Nanobody mutations at the surface of the Pseudomonas Rap1a immunity protein

An aspartate near the end of a helix puts a negative charge among the leucines and isoleucines of this site on the target, a Rap1a immunity protein domain-containing protein from Pseudomonas. The binder is a nanobody, numbered sequentially along its chain. All structures and outcomes here are computed, and none has been checked by experiment.

Target sequence: MNAWIGAVALAGTLASGSATAAPVATGNELLQWCKKVLSDNEAESTSYTAGYCTAVVVTVGDLVKSINHDLGPKLQICVPSGVSNGQMVRVLVKYLEANPEKLHINATALTIFATQQAFPCKG

Starting nanobody: QVQLQESGGGLVEAGGSLRLSCLGSGLISSLVVVGWFRQAPGKEREFVASIITVADIINYADSVKGRFTISRDNAKNTVYLQMSSLKPEDTAVYYCAGKELGRPRVWGQGTQVTVSS

Predicted complex (target, then binder):
């Protein structure tokens, strides 16, 4: 009965070392998620990870509208009325595929850069 | 609700340096954008620099690129503007500003910077 007590004590020390911060989503993940949105495969286009792409696009769209005045005049973004979230996903995928050297950058920044490149305000 | 207060303004000779500080009364990490604007007498308030905090994007007006540096220290709840190579054209009241999503933008009271030739 006393011989098995020592094995229980060793199990308690492993739990503290395994928790690590999840990496911040980058262009690498964002590209994969957004390609699922555009997939002809319904299981992919309705997946949770396709939903992450749509959430990034919607959230960044709202962020840009909220902070556009606080951007420098050359960086302001003017998205025309009628641009759908689906069109924005296509813009984002095009940007990410054209810029593989940037895919290590955080997903929010890349979405802002893609939107700025596609829809700059007329200066 | 975050409140902002600037400090560090003053009189400085052309070519000199100043560091402005912007202290938050609430967490500045809750702001999606923080930045600096300035207003010279008789002119409209103009953009100087900003940090889009959620994306770590820093932006500068062309007139200050290479001379001014914006930064933040979340532990001290402070946004900084390091100004160097100052010119008489930089004379203005400098305002710290920030925005939370879903709330109006907040402004500090302003700090005067005067650059003598």
């Amino acid at each position: 009965m006393n011989a098995w007590i020592g094995a229980v004590a060793l199990a308690g020390t492993l739990a503290s070392g395994s928790a690590t911060a999840a990496p911040v989503a980058t262009g690498n993940e964002l590209l994969q998620w957004c390609k699922k949105v555009l997939s002809d495969n319904e299981a992919e286009s309705t997946s949770y990870t396709a939903g992450y792409c749509t959430a990034v696009v919607v959230t960044v769209g709202d962020l840009v509208k909220s902070i556009n005045h606080d951007l420098g005049p050359k960086l302001q973004i003017c998205v025309p009325s009628g641009v759908s979230n689906g069109q924005m996903v296509r813009v984002l995928v095009k940007y990410l595929e054209a810029n593989p050297e940037k895919l290590h950058i955080n997903a929010t920044a890349l979405t802002i850069f893609a939107t700025q490149q596609a829809f700059p305000c007329k200066g | 609700q975050v409140q902002l207060q600037e400090s560090g303004g003053g009189l400085v000779e052309a070519g000199g340096s100043l560091r402005l500080s912007c202290l938050g009364s609430g967490l500045i990490s809750s702001l999606v954008v923080v930045g600096w604007f300035r207003q010279a007498p008789g002119k409209e308030r103009e953009f100087v620099a900003s940090i889009i905090t959620v994306a770590d994007i820093i932006n500068y007006a062309d007139s200050v690129k290479g001379r001014f540096t914006i930064s933040r220290d979340n532990a001290k709840n402070t946004v900084y503007l390091q100004m160097s190579s100052l010119k008489p054209e930089d004379t203005a009241v400098y305002y710290c500003a920030g925005k939370e999503l879903g709330r109006p933008r907040v402004w500090g009271q302003g700090t005067q910077v005067t650059v003598s030739s």

That aspartate is the target's Asp70. Each variant mutates the nanobody and is compared with the best design so far, initially the starting sequence.

1. Problem: Val33 in CDR1 rests against the target's Ile67 and Asp70. Is V33A predicted to be beneficial, detrimental or neutral?

Solution: Beneficial, and V33A is carried forward. Alanine still touches Asp70, the nanobody's Ser50 and Ile52 now pack there too, and its Asn59 gains a hydrogen bond to the Asp70 backbone. Although some contact with the target's Leu71 and Leu75 is lost, the smaller side chain probably lets CDR2 settle around the aspartate.

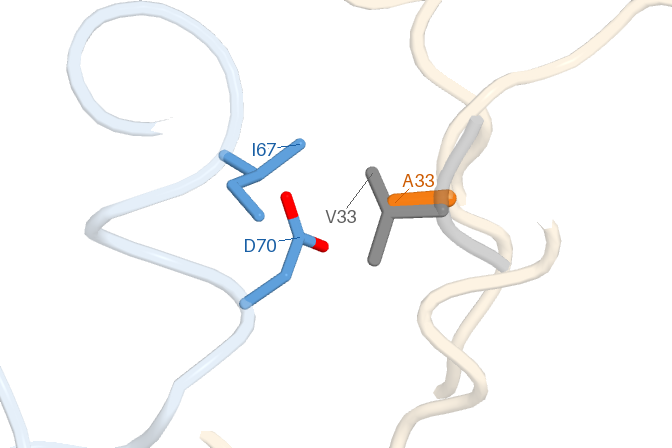
V33A beside Ile67 and Asp70, with the old side chain gray, the new one orange and target residues blue. The close-ups each come from a single predicted structure, whose polar contacts are dashed; the text counts only contacts that most of the models share.

2. Problem: Ser50 in CDR2 hydrogen-bonds to the target's Asp70 backbone, and Lys99 in CDR3 lies against its Ser66. Does S50G+K99F strengthen or weaken the modelled complex?

Solution: It weakens it greatly, leaving no reliable placement for the nanobody. Glycine removes a hydroxyl, while phenylalanine puts a rigid ring near polar groups. Either could be responsible.

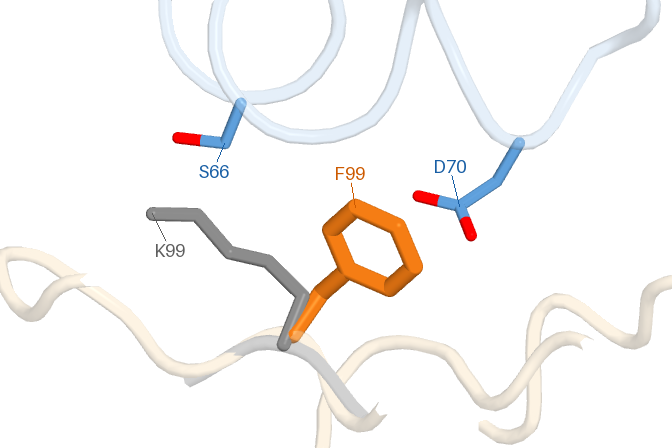
K99F laid onto the earlier design's pose, near the target's Ser66 and Asp70.

3. Problem: Ala55 in CDR2 packs against the target's Thr108 and Ala109, and its backbone hydrogen-bonds to the target's Asn106. Would A55G be preferred over the best design so far?

Solution: No, the reference is predicted to bind far better. Gly55 only grazes Asn106 and Ala109, and the hydrogen bonds from nanobody positions 55 and 59 disappear, although Val54 reaches Thr108. The methyl group probably fills a small hollow and steadies the loop.

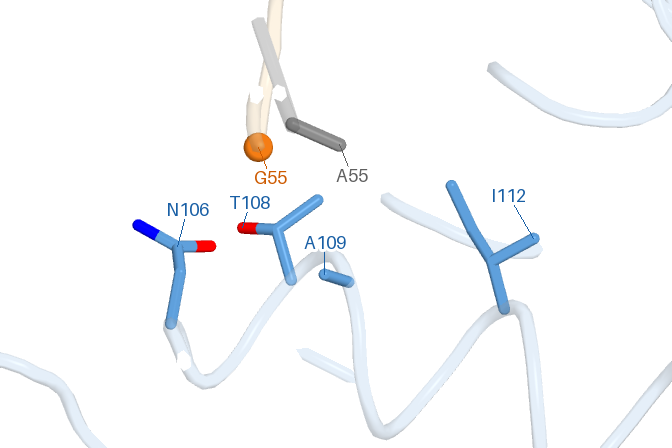
A55G with the target's Asn106, Thr108, Ala109 and Ile112.

4. Problem: The same Ala55, lying against the target's Thr108 and Ala109, becomes tryptophan. Does A55W improve predicted recognition?

Solution: No, recognition worsens sharply, and no dependable binding arrangement emerges. With the nanobody's backbone so close to the target's helix, there is probably no room for an indole ring.

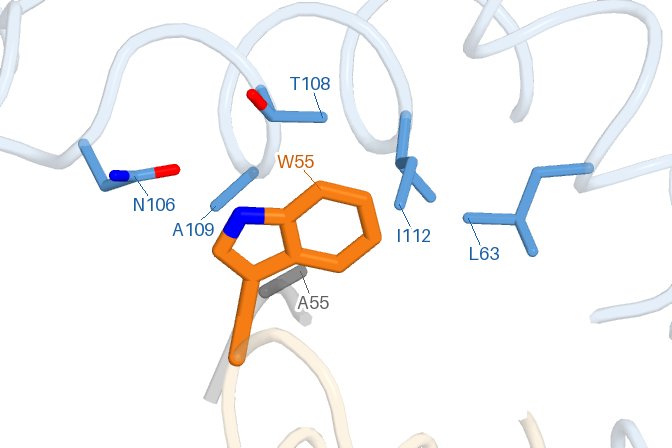
A55W among the target's Asn106, Thr108, Ala109 and Ile112.

5. Problem: Asn59 in CDR2 hydrogen-bonds to the target's Asp70 backbone and touches its Leu71. True or false: N59W is expected to outperform the best design so far.

Solution: False, it falls far short. Trp59 reaches the target's Leu75 and Phe113, but the hydrogen bond goes, and the nanobody's Phe47, Ser50 and Ile52 all lose their packing on Asp70. So large a ring may find hydrophobic partners only by prying its neighbors away.

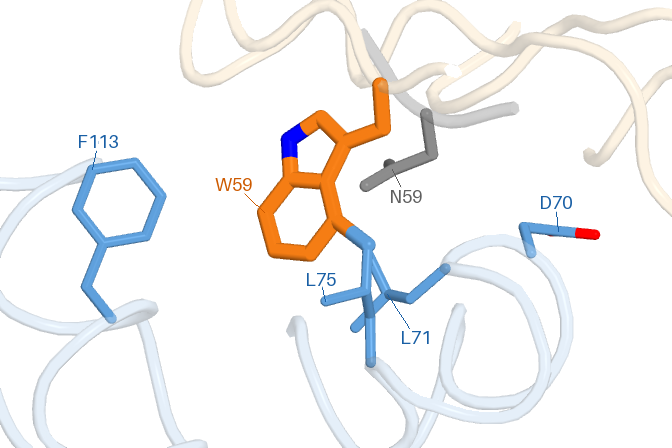
N59W with the target's Asp70, Leu71, Leu75 and Phe113.

6. Problem: Val32 in CDR1 contacts the target's Leu63, and the nanobody's Lys99 contacts the target's Ser66. Which label fits the prediction for V32G+K99D: beneficial, detrimental or neutral?

Solution: Strongly detrimental, with the nanobody's position left uncertain. Glycine gives up hydrophobic contact, and aspartate brings negative charge toward the target's Asp70. The two effects cannot be separated here.

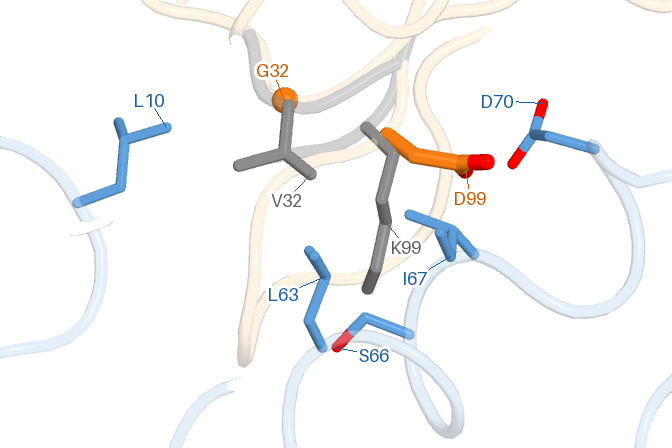
V32G+K99D laid onto the earlier design's pose, near the target's Leu63, Ser66 and Asp70.

7. Problem: Arg105 in CDR3 forms a salt bridge with the target's Asp70 and a hydrogen bond to its Ser66 backbone. Does R105S make the predicted complex stronger or weaker?

Solution: Much weaker, and no trustworthy docking is found. Serine is short and uncharged, so it probably replaces neither interaction. Because this mutation stands alone, it suggests that the partly enclosed aspartate needs its positive partner.

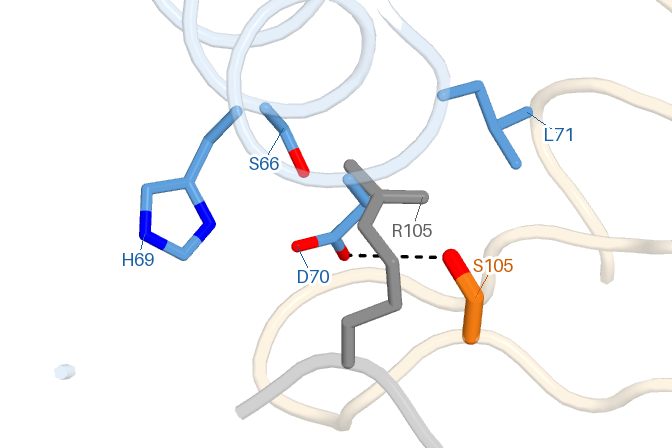
R105S near the target's Ser66, His69 and Asp70.

8. Problem: Leucine replaces the nanobody's Ala55, which sits by the target's Asn106, Thr108 and Ala109. Would A55L be preferred for engaging the target?

Solution: No, the best design so far is predicted to bind much better, and the variant has no convincing placement. Leucine is smaller than tryptophan but apparently still too big. Taken with glycine, these results suggest a space sized for a methyl group.

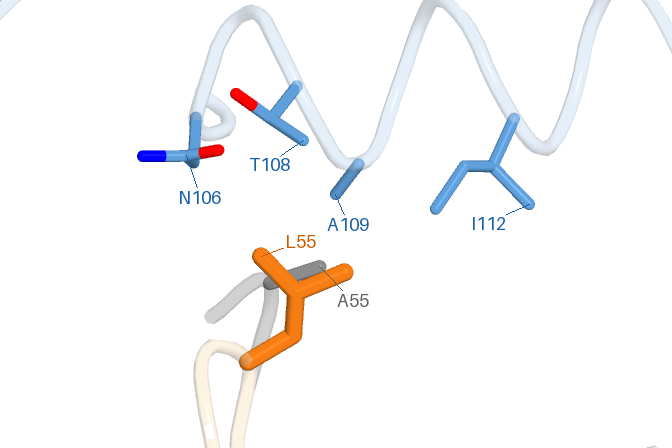
A55L beside the target's Asn106, Thr108 and Ala109.

9. Problem: Ile52 in CDR2 touches the target's Ile67, Asp70 and Leu71, while the nanobody's Asn59 bonds to the Asp70 backbone and meets Leu71. Does I52V+N59F confer better modelled recognition?

Solution: No, recognition worsens. Phe59 lies against the target's Leu71 and Leu75, but Val52 keeps only Ile67. The nanobody's Val54 also leaves the target's Leu63, and Ala55 loses its hold on Asn106 and Thr108. Shortening residue 52 may loosen the loop, though neither mutation is tested alone.

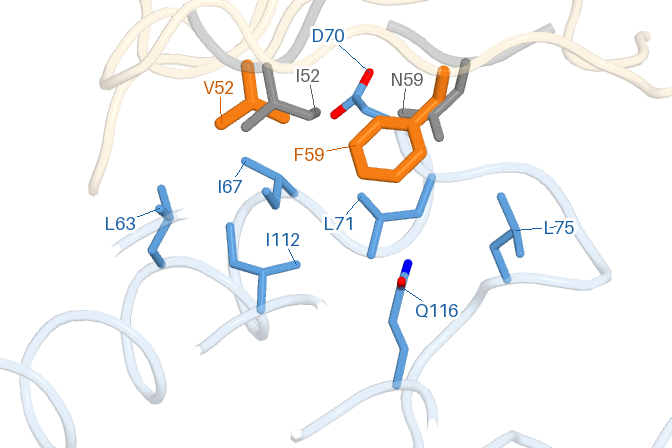
I52V+N59F with the target's Ile67, Asp70, Leu71 and Leu75.

10. Problem: The nanobody's Ser50 and Asn59 each hydrogen-bond to the target's Asp70 backbone. True or false: S50G+N59F would outperform the best design so far in predicted binding.

Solution: False, it underperforms badly and cannot be placed with confidence. Neither new residue has a side chain able to make those bonds. S50G also appears in variant 2, which casts suspicion on losing the serine without proving the case.

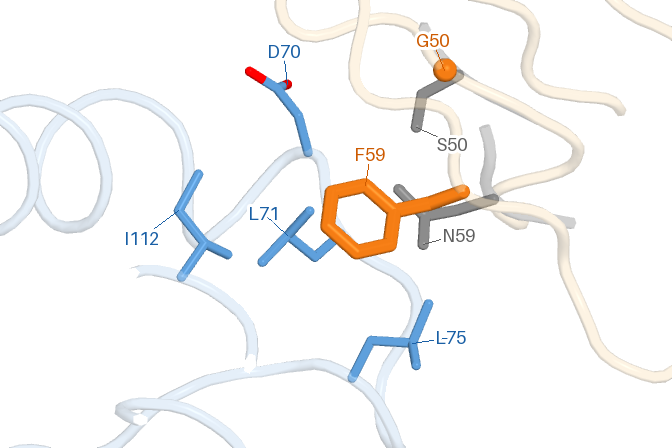
S50G+N59F near the target's Asp70, Leu71 and Leu75.

11. Problem: Val54 in CDR2 touches the target's Leu63, and its neighbor Ala55 meets the target's Asn106, Thr108 and Ala109. Is the computed effect of V54I+A55G beneficial, detrimental or neutral?

Solution: Highly detrimental. Ile54 turns to Thr108, Gly55 makes only faint contact, and the nanobody's Asn59 loses its hydrogen bond. This closely resembles A55G alone, so the glycine probably explains the loss, and isoleucine does not rescue it.

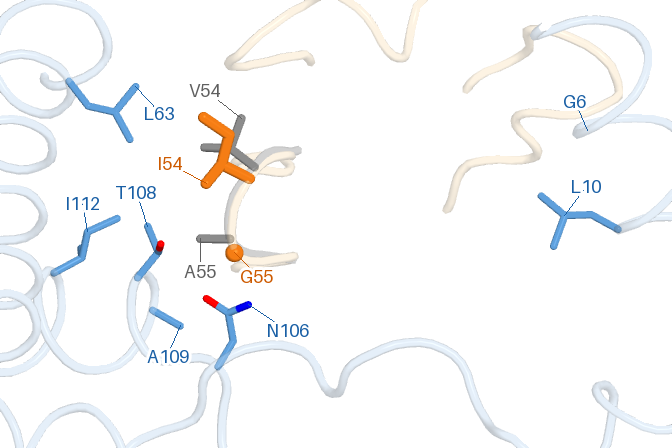
V54I+A55G with the target's Leu63, Asn106, Thr108 and Ala109.

12. Problem: The nanobody's Ala33 touches the target's Asp70, and Ala55 fits against the target's Thr108 and Ala109. Is A33S+A55L expected to strengthen or weaken the complex?

Solution: It weakens it severely, and the binding geometry is unresolved. A55L does the same alone, so crowding at position 55 is a sufficient explanation. Little can be learned about serine at 33.

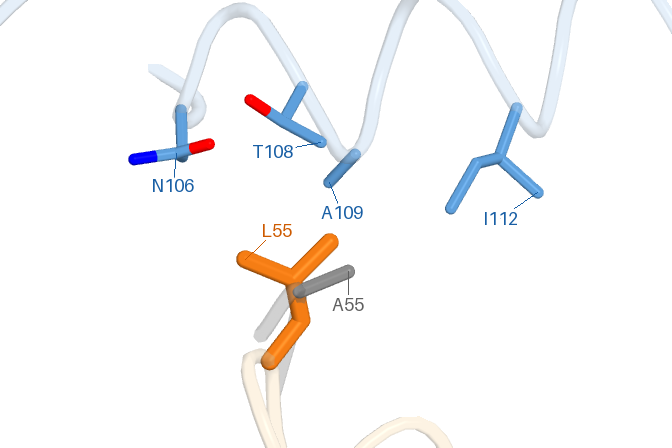
A55L in this variant, beside the target's Asn106, Thr108, Ala109 and Ile112.

13. Problem: Ile57 in CDR2 packs against the target's Ala109, Ile112 and Phe113, and the nanobody's Asn59 meets the target's Asp70 backbone and Leu71. Would I57L+N59F be preferred over the best design so far?

Solution: Yes, it is predicted to bind better, and both mutations join V33A in the design carried forward. Leu57 keeps the same partners, while Phe59 trades the hydrogen bond for contact with both Leu71 and Leu75. Covering these leucines plausibly pays while the nanobody's Ile52 and Ser50 remain, unlike in variants 9 and 10. The credit belongs to the pair, since neither mutation is isolated.

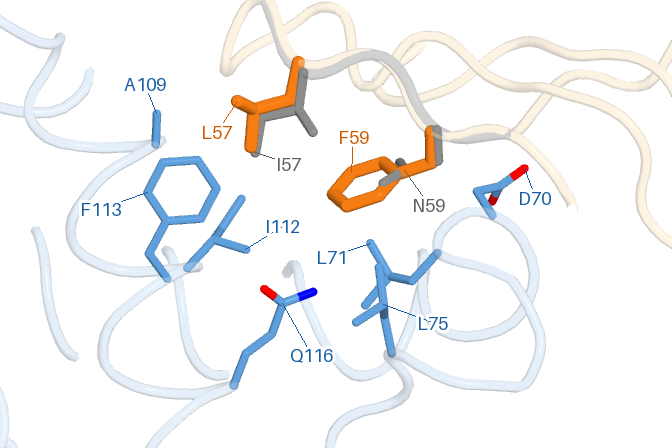
I57L+N59F with the target's Leu71, Leu75, Ala109, Ile112 and Phe113.

14. Problem: The nanobody's Ser50 packs against the target's Asp70 and bonds to its backbone. Does S50R improve predicted recognition?

Solution: No, recognition is far worse, with no reliable arrangement of the two proteins. A positive charge near an aspartate may look attractive, but arginine probably cannot fit where a small hydroxyl meets the backbone.

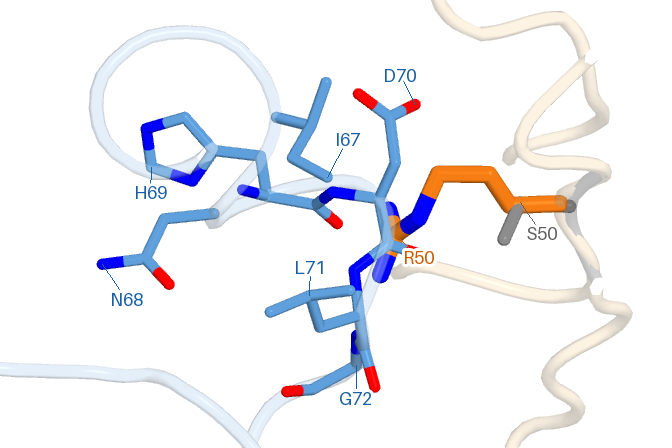
S50R laid onto the earlier design's pose, near the target's Ile67, Asp70 and Leu71.

15. Problem: The nanobody's Leu57 sits against the target's Ala109, Ile112 and Phe113. True or false: L57W is predicted to outperform the best design so far.

Solution: False, it does much worse. Trp57 keeps Ala109 and Ile112 but loses Phe113, and the nanobody shifts. Its Val32 and Val54 leave the target's Leu63, and its Ile52 leaves Leu71. The bulky ring seems to act as a wedge.

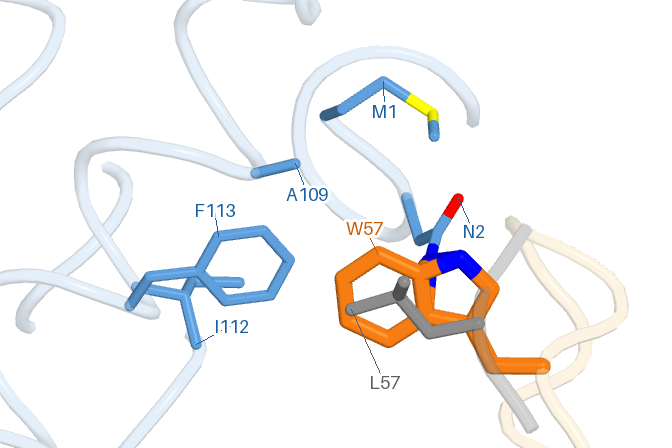
L57W with the target's Ala109, Ile112 and Phe113.

16. Problem: The nanobody's Ala33 now touches the target's Ile67 and Asp70. Is the reversion A33V predicted to be beneficial, detrimental or neutral?

Solution: Detrimental. Valine reaches the same residues, but the nanobody's Ile52 loses contact with Asp70. This mirrors variant 1 and supports the idea that a branched side chain here holds CDR2 away from the aspartate.

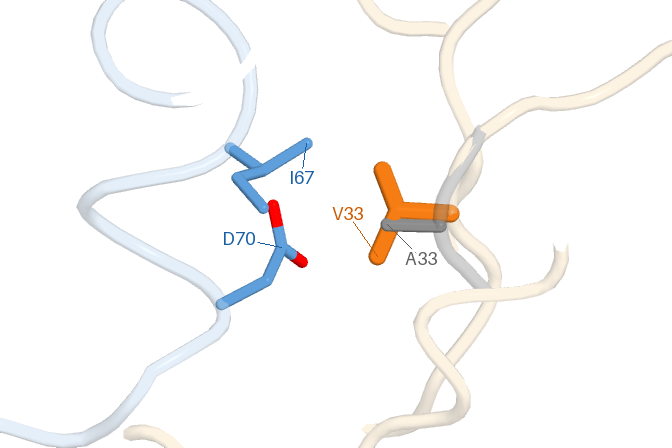
A33V beside the target's Ile67 and Asp70.

17. Problem: The nanobody's Ser50 bonds to the target's Asp70 backbone, while Asp56 in CDR2 just brushes the target's Asn106. Does S50I+D56N strengthen or weaken the modelled complex?

Solution: It weakens it greatly. Ile50 lies against the target's Leu71 without the hydrogen bond, and Asn56 has no steady partner. The nanobody's Ala33 and Phe47 lose Asp70, although its Phe37 gains that contact. Isoleucine is the likelier cause, given the other results at position 50, but D56N may contribute.

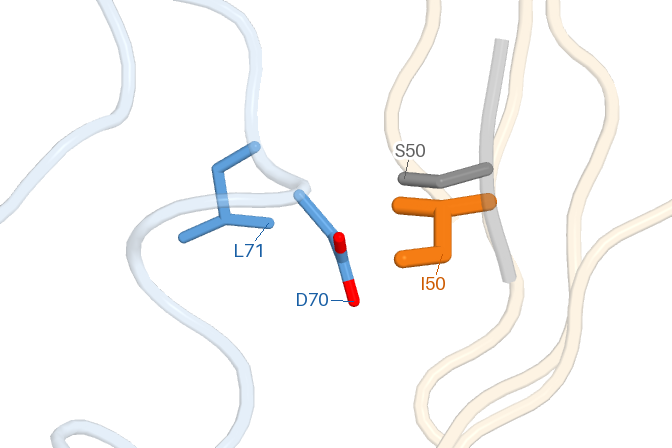
S50I near the target's Asp70 and Leu71.

The best design overall is variant 13, carrying V33A+I57L+N59F. Its interface is modelled with confidence, and it is predicted to bind far better than the starting nanobody.

Final sequence: QVQLQESGGGLVEAGGSLRLSCLGSGLISSLVAVGWFRQAPGKEREFVASIITVADLIFYADSVKGRFTISRDNAKNTVYLQMSSLKPEDTAVYYCAGKELGRPRVWGQGTQVTVSS

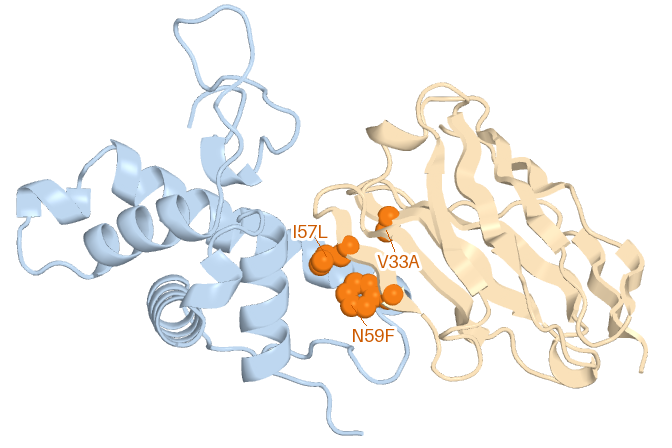
The whole final complex, with the target pale blue, the nanobody pale orange and side chains that differ from the start as orange spheres.

The predictions favor a close, chemically matched fit around the target's Asp70. On the nanobody, that means Arg105 for the salt bridge, a small hydroxyl at 50 for the backbone hydrogen bond, and alanine rather than valine at 33. Beside the target's Asn106, Thr108 and Ala109, they favor alanine at 55.

The surrounding surface suits hydrophobic side chains of moderate size. The nanobody's Ile52 covers the target's Ile67 and Leu71, Leu57 meets Ala109, Ile112 and Phe113, and Phe59 spans Leu71 and Leu75. The nanobody's Val32, Val54 and Leu101 gather on the target's Leu63, while its Phe47 lies along target residues 70 to 73, its Lys99 touches Ser66 and its Asp62 pairs with Lys74, though none of these is tested alone.

The predictions argue against tryptophan at 55, 57 or 59, glycine or leucine at 55, and giving up Ser50 or Arg105. On this target, extra bulk tends to disturb the modelled fit more than its added contact can repay.